# Substitutions in a nanobody against RecX

The target was the regulatory protein RecX from Gammaproteobacteria.

Target sequence: MIWTRTSKTTGGASADRQTVEPAAIRAKALELLARREHARLELRQKLVQRGFPAECIDPVLDQLAKEHLLDESRYAELYACSRAGKGYGPLRIARELRERGVSQELVDQTLSKLEDDWPLNLRELHRKRFKSLIPAHATERMQQIRVFRQHGFTLEQIKHLFDLTT

Starting nanobody, numbered sequentially along the chain: EVQLQASGGGFVQPGGSLRLSCAASGSTSPRSPIGWFRQAPGKEREFVSAIMTGFGGPSYYADSVKGRFTISRDNSKNTVYLQMNSLRAEDTATYYCAPIEDMFDDDGYDYWGQGTQVTVSS

Predicted starting complex, target first:
């Protein structure tokens, strides 16, 4: 649908009020980053919500990344560790990081660093949800597998858990 | 229920040092990722430092404290420490410790325990 601008009687003046200096965008971005780490996409969205034009935001975020003040590697590590502590496995955490705009390459690098922790985290989930009960029948085993898969653990990790407890 | 108790605050002159303690009680795992946060009067809470249990136990610092503050963990005492050196007036705040998972929920600050006051003045 095409719009005309003929509804204004004082045209031109209001366009000047939307000009935004890069320093103002940078100051708000640094305020948000002081609270916690952000993914680039998340920070961009918050700045858009504050009324900054998207085309003015991206160069500021590029410079912050170059200065390592915006650092998605730090963000991904903190995020993955926090979610693993809640009992989530690598498949779910990978999906969540991708939804937050973290590249697949960085997701893979981040989650590989937790390789030794996944078995421990899965064992803790098993204890919490099933009191470490060894499934006696195929139906019970499949019920436990469904829960572990919903939390984002791989079939290989689940098989390893059951092999150690059998 | 996790209970984290921050302590060790006080009054100190600029350039001085303090060590804060974050003790876990109840059923808290000694391997839990812990962060330090601070809030000055009239300002939002901000991140200070975090120590992880995964990834070989790395530590993270806000740029404003990097090189001056050191976070550490003593698993035998189930306690996380924040060593604060070269303190400045800008470090004056109430300091809190909390699980890092709460920082990714923008509303997650509501259930943090009491903090410990650090005041840096001449």
């Amino acid at each position: 649908m095409i719009w005309t601008r003929t509804s204004k009687t004082t045209g031109g003046a209001s366009a000047d009020r939307q000009t935004v200096e890069p320093a103002a965008i940078r100051a708000k971005a640094l305020e948000l980053l002081a609270r916690r780490e952000h993914a680039r996409l998340e920070l961009r969205q918050k700045l858009v919500q504050r009324g900054f034009p998207a085309e003015c935001i991206d160069p500021v975020l590029d410079q912050l990344a170059k200065e390592h003040l915006l650092d998605e590697s730090r963000y991904a590590e903190l995020y993955a560790c926090s979610r693993a502590g809640k009992g989530y496995g690598p498949l779910r955490i990978a999906r969540e990081l991708r939804e937050r705009g973290v590249s697949q390459e960085l997701v893979d690098q981040t989650l590989s660093k937790l390789e030794d922790d996944w078995p421990l985290n899965l064992r803790e989930l098993h204890r919490k949800r099933f009191k470490s009960l060894i499934p006696a029948h195929a139906t019970e085993r499949m019920q436990q597998i469904r829960v572990f898969r919903q939390h984002g653990f791989t079939l290989e990790q689940i098989k390893h858990l059951f092999d150690l407890t059998t | 229920e996790v209970q984290l108790q921050a302590s060790g605050g006080g009054f100190v002159q600029p350039g001085g040092s303090l060590r804060l303690s974050c003790a876990a009680s109840g059923s808290t795992s000694p391997r839990s990722p812990i962060g330090w946060f601070r809030q000055a009067p009239g300002k939002e809470r901000e991140f200070v430092s975090a120590i992880m249990t995964g990834f070989g136990g790395p530590s993270y610092y806000a740029d404003s404290v990097k090189g001056r503050f050191t976070i550490s963990r003593d698993n035998s005492k189930n306690t996380v420490y924040l060593q604060m050196n070269s303190l400045r007036a800008e470090d004056t705040a109430t300091y809190y410790c909390a699980p890092i998972e709460d920082m990714f929920d923008d509303d997650g600050y509501d259930y943090w325990g009491q903090g410990t006051q650090v005041t840096v003045s001449s």

Every structure and binding effect described here was predicted by computation, not measured.

## Phe104Trp

Phe104, in the binder's CDR3, packed against the target's Tyr75, Leu78, Tyr79 and Ser82. With Phe104Trp, the predicted interface was better than that of the starting design, and this mutant became the running best. Tryptophan kept the packing on Tyr75, Leu78 and Tyr79, reached target Arg36 and hydrogen-bonded to Ser82. The larger indole ring, with its NH donor, probably suited a largely hydrophobic site with a polar edge.

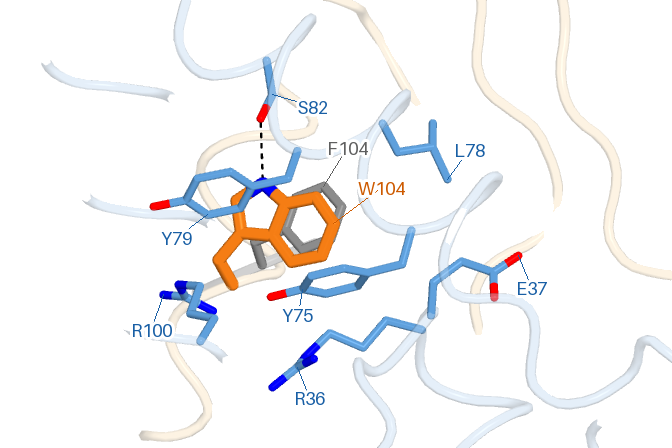
Phe104Trp near target Arg36, Tyr75, Leu78, Tyr79 and Ser82, with the old side chain in gray, the new one in orange and target residues in blue. In every panel, a dashed line is a polar contact in that particular model; the text counts only contacts that most of the models share.

## Ser29Asn and Asp106Pro

The binder's Ser29, in CDR1, had no stable contact, while its CDR3 residue Asp106 formed salt bridges with target Arg36 and Lys46, close to the like-charged Glu42. Predicted binding went down with the pair, and the running best was retained. Asn29 hydrogen-bonded to the backbone of target Gly85, but Pro106 made no lasting contact. The lost charge, or proline's constraint on the loop, may have outweighed the new bond.

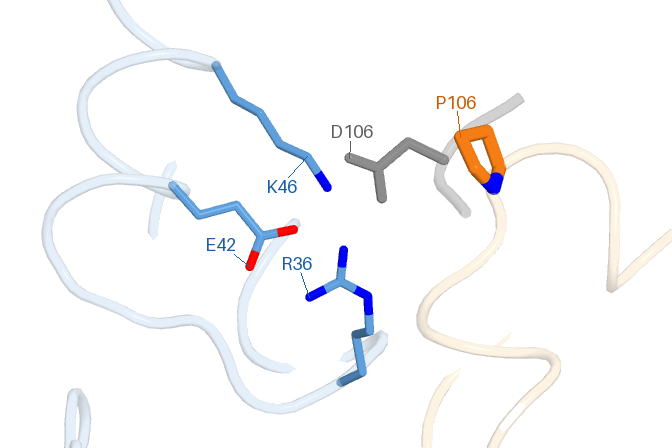
Asp106Pro beside target Arg36, Glu42 and Lys46.

## Ile100Phe and Glu101Lys

In the binder's CDR3, Ile100 packed on target Ser82, and Glu101 formed a salt bridge with Arg83 and lay against Lys86. With both substitutions, computed binding came out far weaker than for the running best, and they were dropped. The mutant could not be placed reliably on the target. A lysine facing two basic residues, or a bulky ring at position 100, could have been responsible.

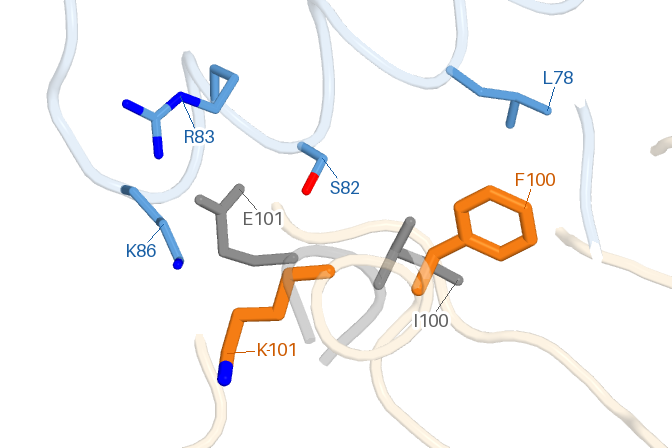
Ile100Phe and Glu101Lys with target Leu78, Ser82, Arg83 and Lys86.

## Ala50Ile and Glu101Asn

The binder's Ala50, in CDR2, only grazed target Leu78, and Glu101 engaged Arg83 and Lys86. These substitutions left the predicted hold on the target much looser, and neither was kept. Ile50 packed on Leu78, while Asn101 stayed against Lys86 without the Arg83 salt bridge. Binder Phe55 gained target Thr110, and Trp104 lost Arg36. Removing the charge was a plausible cause, as was crowding at position 50.

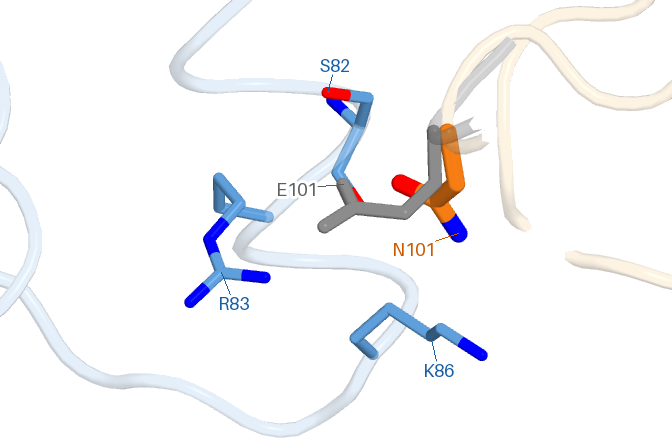
Glu101Asn with target Ser82, Arg83 and Lys86.

## Phe55Lys and Asp106Ser

Phe55, in the binder's CDR2, rested on target Cys81, Leu114 and Asp117, and Asp106 bridged to Arg36 and Lys46. The mutant's modelled interface was far worse than that of the running best, and it was discarded. No dependable binding position emerged. The pair removed both an aromatic packing group and an acidic partner for the target, and either loss may have mattered.

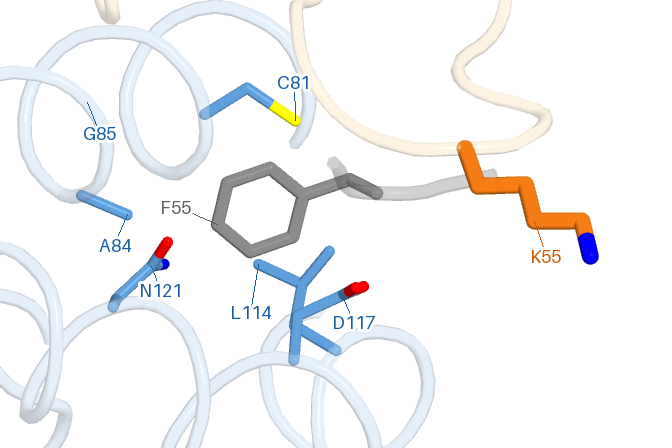
Phe55Lys, laid onto the earlier design's pose, near target Cys81, Leu114 and Asp117.

## Asp106Asn

This substitution exchanged the binder carboxylate that paired with target Arg36 and Lys46 for an amide. Predicted binding fell sharply, so Asp106 was retained. Asn106 had no persistent contact with the target. Because the two residues are almost the same size, this single substitution pointed to the negative charge as the useful property.

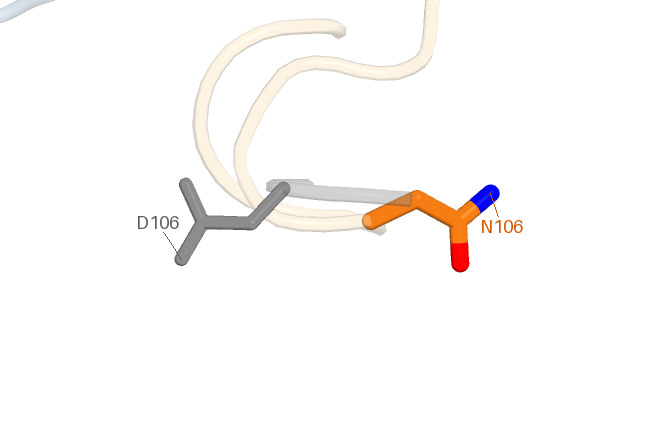
Asp106Asn, with the old binder laid onto the new pose and no target residue close enough to be drawn.

## Ser32Asn and Ile100Tyr

The binder's Ser32, in CDR1, hydrogen-bonded to the backbone of target Gly85, and Ile100 packed on Ser82. With this pair, predicted binding came out weaker than for the running best, which stayed in place. Asn32 merely brushed Gly85, and Tyr100 packed on Leu78. Binder Glu101 and Trp104 gained contacts with Ser82, but framework Phe47 lost its backbone hydrogen bond to target Arg35. The larger side chains may have nudged the binder out of register.

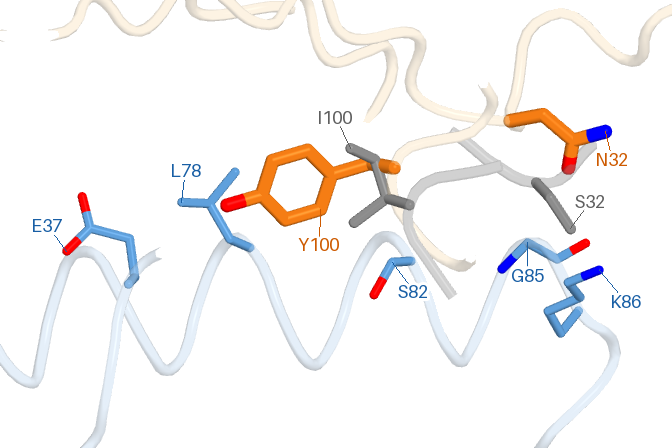
Ser32Asn and Ile100Tyr with target Leu78, Ser82, Gly85 and Lys86.

## Glu101Asp and Asp106Glu

The binder's Glu101 paired with target Arg83, and its Asp106 with Arg36 and Lys46. Swapping the two acids left the computed hold about as it was, and the running best did not change. Asp101 kept the Arg83 salt bridge and packed on Ser82 and Lys86, whereas Glu106 made no stable contact. Set against Asp106Asn, this suggested that a negative charge near the basic patch could help even without fixed salt bridges, although Asp101 may have compensated.

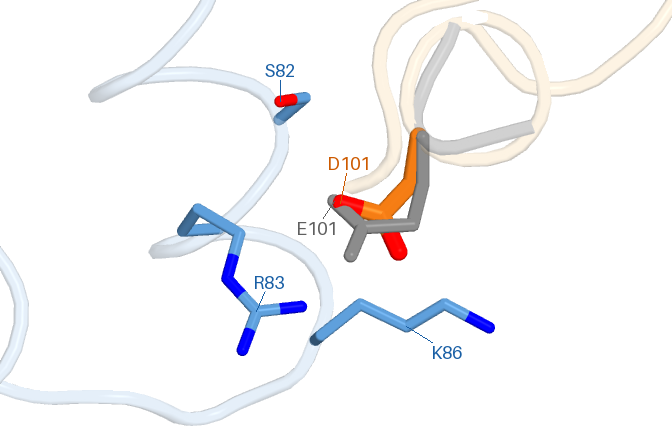
Glu101Asp with target Ser82, Arg83 and Lys86.

## Phe55Val

The ring of binder Phe55 lay on target Cys81, Leu114 and Asp117. With Phe55Val, the predicted interface was worse than that of the running best, and phenylalanine stayed. Val55 made only a glancing contact with Asp117. Valine is hydrophobic too, but was probably too short to reach Cys81 and Leu114.

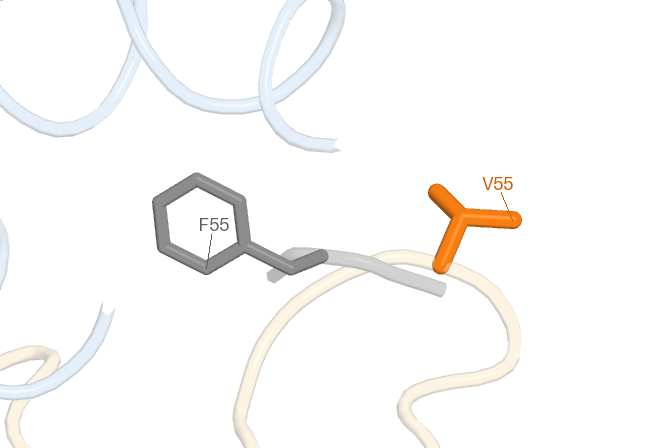
Phe55Val, with the old binder laid onto the new pose and no target residue near enough to be drawn.

## Pro58Arg and Ile100Thr

The binder's Pro58, in CDR2, had no consistent contact, and Ile100 packed on target Ser82. Predicted binding moved upward, and this mutant became the running best. Arg58 formed a salt bridge with target Glu77, and Thr100 hydrogen-bonded to Ser82. Binder Met103 and Trp104 also gained packing on Leu78 and Ser82, respectively. Each new side chain offered a complementary partner to a polar target residue, but their separate contributions were unresolved.

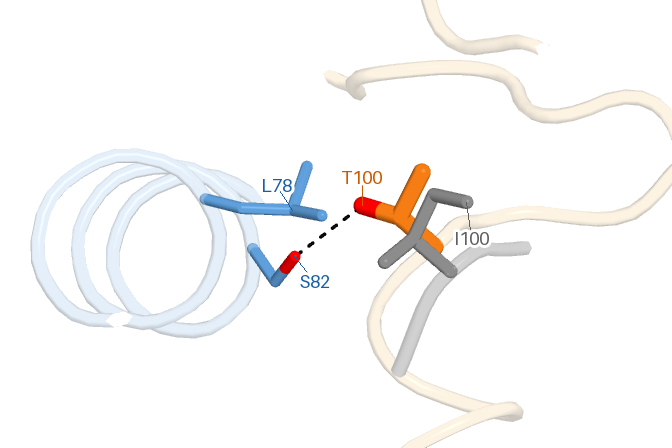
Ile100Thr with target Leu78 and Ser82.

## Phe55Gly and Met103Ala

Binder Phe55 now packed on target Glu77, Cys81, Lys113 and Leu114. Met103, in CDR3, packed on Leu78 and made a backbone hydrogen bond to Arg36. With both truncated, modelled binding came out far weaker than for the running best, and the pair was rejected. The mutant had no well-defined placement, probably because nonpolar surface was removed from two loops at once.

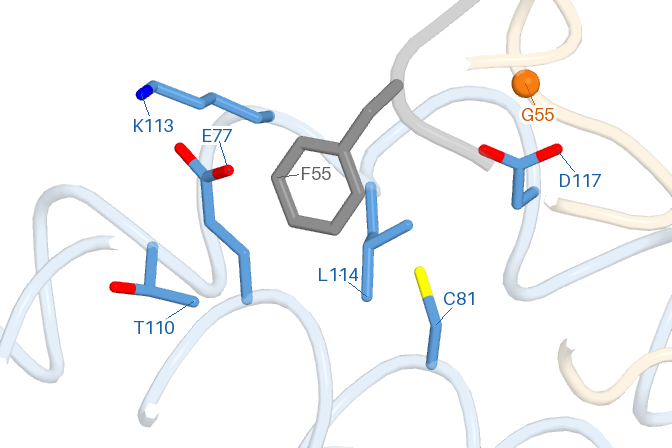
Phe55Gly, laid onto the earlier design's pose, near target Glu77, Cys81, Lys113 and Leu114.

## Phe55Gly and Trp104Phe

Binder Phe55 covered the target patch around Cys81 and Leu114, while Trp104 contacted Arg36, Tyr75, Leu78, Tyr79 and Ser82. The two substitutions loosened the predicted hold greatly and were not carried forward. Gly55 had no lasting contact, and Phe104 kept only Tyr75, Leu78 and Tyr79. The binder shifted, making a few new contacts, but its Arg31 lost target Asp117 and Asn121, and its Glu44 lost packing on Arg35. The two large rings had probably helped fix its orientation.

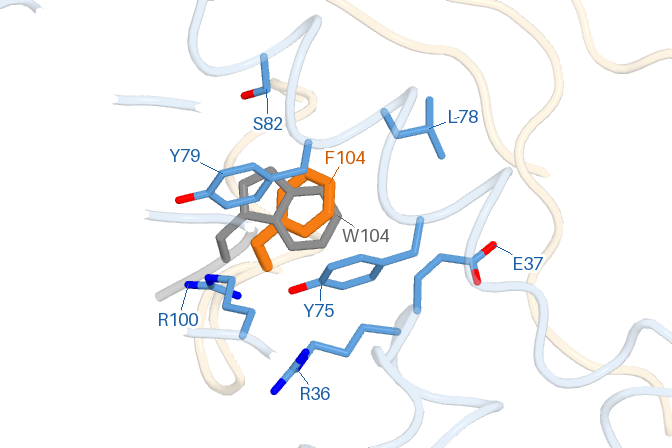
Trp104Phe with target Arg36, Tyr75, Leu78, Tyr79 and Ser82.

## Ser32Ile and Met52Val

The binder's Ser32 by now only skimmed target Gly85, and its CDR2 residue Met52 packed on Leu78 and Cys81. The mutant's predicted interface was better than that of the running best, which it replaced. Ile32 still only skimmed Gly85, Val52 packed on Cys81 alone, and framework Tyr60 gained packing on target Glu77. These small contact changes did not clearly explain the gain.

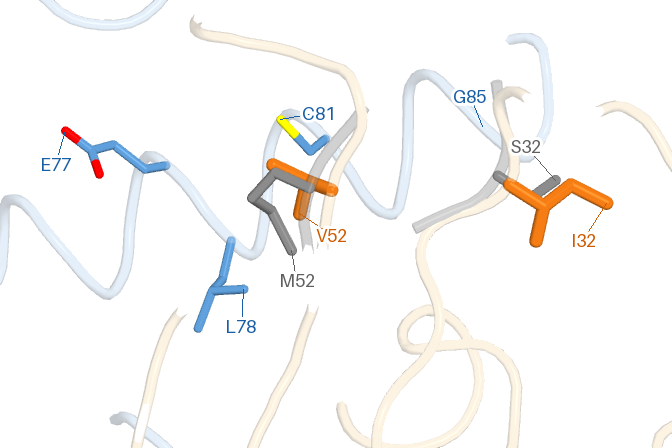
Ser32Ile and Met52Val with target Glu77, Leu78, Cys81 and Gly85.

## Ser29Ala and Phe55Leu

Binder Ser29 lightly touched target Glu124, and Phe55 packed on Glu77, Cys81, Lys113 and Leu114. Predicted binding showed no clear movement, and the running best was kept. Ala29 had no stable contact, but Leu55 preserved the ring's packing partners and added a backbone hydrogen bond to Asp117. Binder Arg31 lost its salt bridge to Asp117, Pro33 moved from target Cys81 to Gly85, and Arg58 came near the like-charged Lys113. Position 55 appeared to need nonpolar reach more than aromaticity.

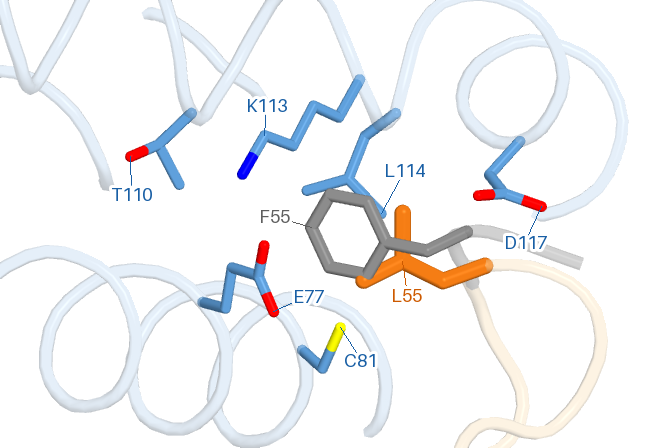
Phe55Leu with target Glu77, Cys81, Lys113, Leu114 and Asp117.

## Met103Gln

Binder Met103 packed on target Leu78 and hydrogen-bonded through its backbone to Arg36. With Met103Gln, computed binding came out about equal to the running best, and methionine was retained. Gln103 kept the backbone bond and packed on Arg36 instead of Leu78, while binder Ser29 gained a hydrogen bond to target Glu124. A polar side chain of similar length was apparently tolerated because it found alternative packing and left the backbone bond intact.

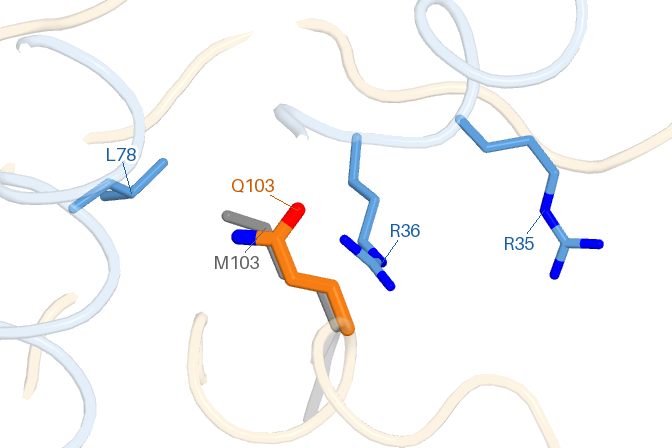
Met103Gln with target Arg35, Arg36 and Leu78.

## Ser29Val and Phe55Ser

Binder Ser29 was in marginal contact with target Glu124, and Phe55 lay across Glu77, Cys81, Lys113 and Leu114. This pair left the predicted hold looser than that of the running best and was dropped. Val29 made no consistent contact, and Ser55 only brushed Leu114 and Asp117. Binder Arg31 again lost its Asp117 salt bridge, and Arg58 approached Lys113. Both changes had also accompanied Leu55, so the missing packing at position 55 was the likelier cause.

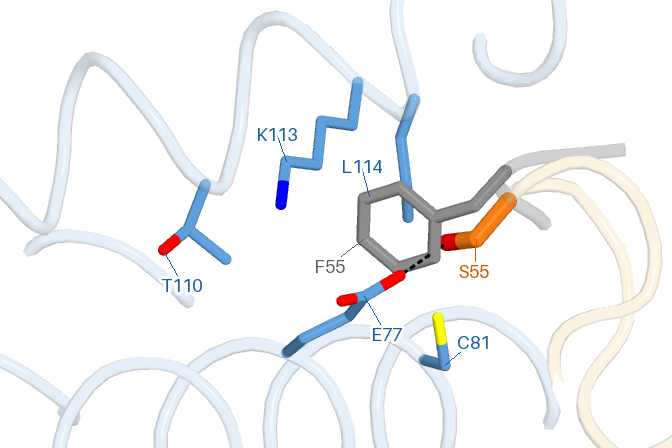
Phe55Ser with target Glu77, Cys81, Lys113 and Leu114.

## Ala50Leu and Arg58Tyr

Binder Ala50 sat at the edge of contact with target Leu78, and Arg58 formed a salt bridge with Glu77. The mutant's predicted interface was far worse than that of the running best, and it was not adopted. Leu50 packed on Leu78, while Tyr58 only grazed Glu77. Binder Tyr60 traded packing on Glu77 for Arg74, and Met103 lost Leu78, despite new contacts by Pro33 and Glu101. The lost salt bridge, crowding around Leu78, or both may have been responsible.

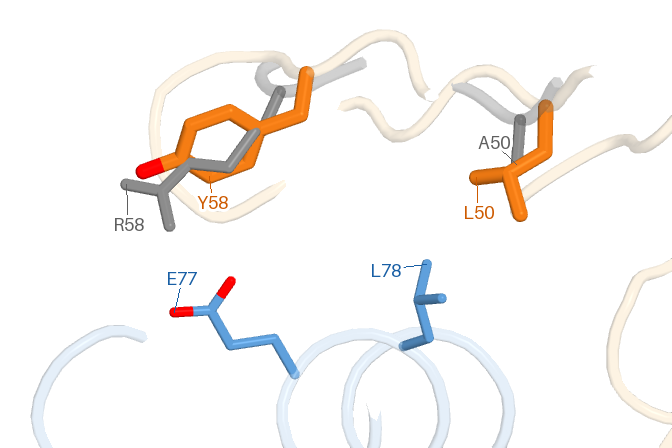
Ala50Leu and Arg58Tyr with target Glu77 and Leu78.

## The resulting design

The best design overall carried Ser32Ile, Met52Val, Pro58Arg, Ile100Thr and Phe104Trp. It was predicted to bind far better than the starting nanobody, with a confidently modelled interface.

Final sequence: EVQLQASGGGFVQPGGSLRLSCAASGSTSPRIPIGWFRQAPGKEREFVSAIVTGFGGRSYYADSVKGRFTISRDNSKNTVYLQMNSLRAEDTATYYCAPTEDMWDDDGYDYWGQGTQVTVSS

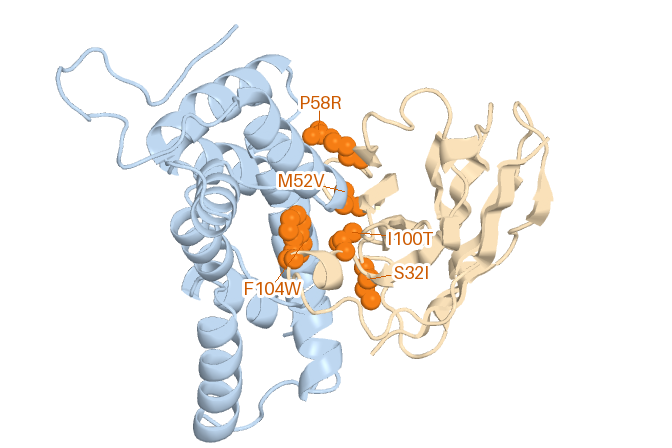
The whole final complex, with the target in pale blue, the binder in pale orange and side chains that differ from the start as orange spheres.

## What the predictions favored

The predictions favored two large hydrophobic anchors on the binder. Tryptophan at 104 fitted the site formed by target Arg36, Tyr75, Leu78, Tyr79 and Ser82. Phenylalanine at 55, or apparently leucine, covered the patch around Cys81 and Leu114.

Around these anchors, they favored complementary charges: an acid at binder position 106 near target Arg36 and Lys46, an acid at 101 facing Arg83, and arginine at 58 facing Glu77. Of these, only position 106 was tested alone. Threonine at 100, bonded to target Ser82, and the Ile32 and Val52 pair also belonged to improved mutants, while position 103 accepted methionine or glutamine. Binder Arg31, Phe47 and Tyr60 supplied further contacts with target Asp117, the Ala34–Arg35 backbone and Glu77, respectively, but were never varied.

The clearest things to avoid were a short side chain at binder position 55 and loss of the charge at 106. Mutants with lysine at 55, no acid at 101, an aromatic ring at 100 or a larger residue at 50 were also predicted to bind more weakly, although each carried a second substitution that may have shared the blame.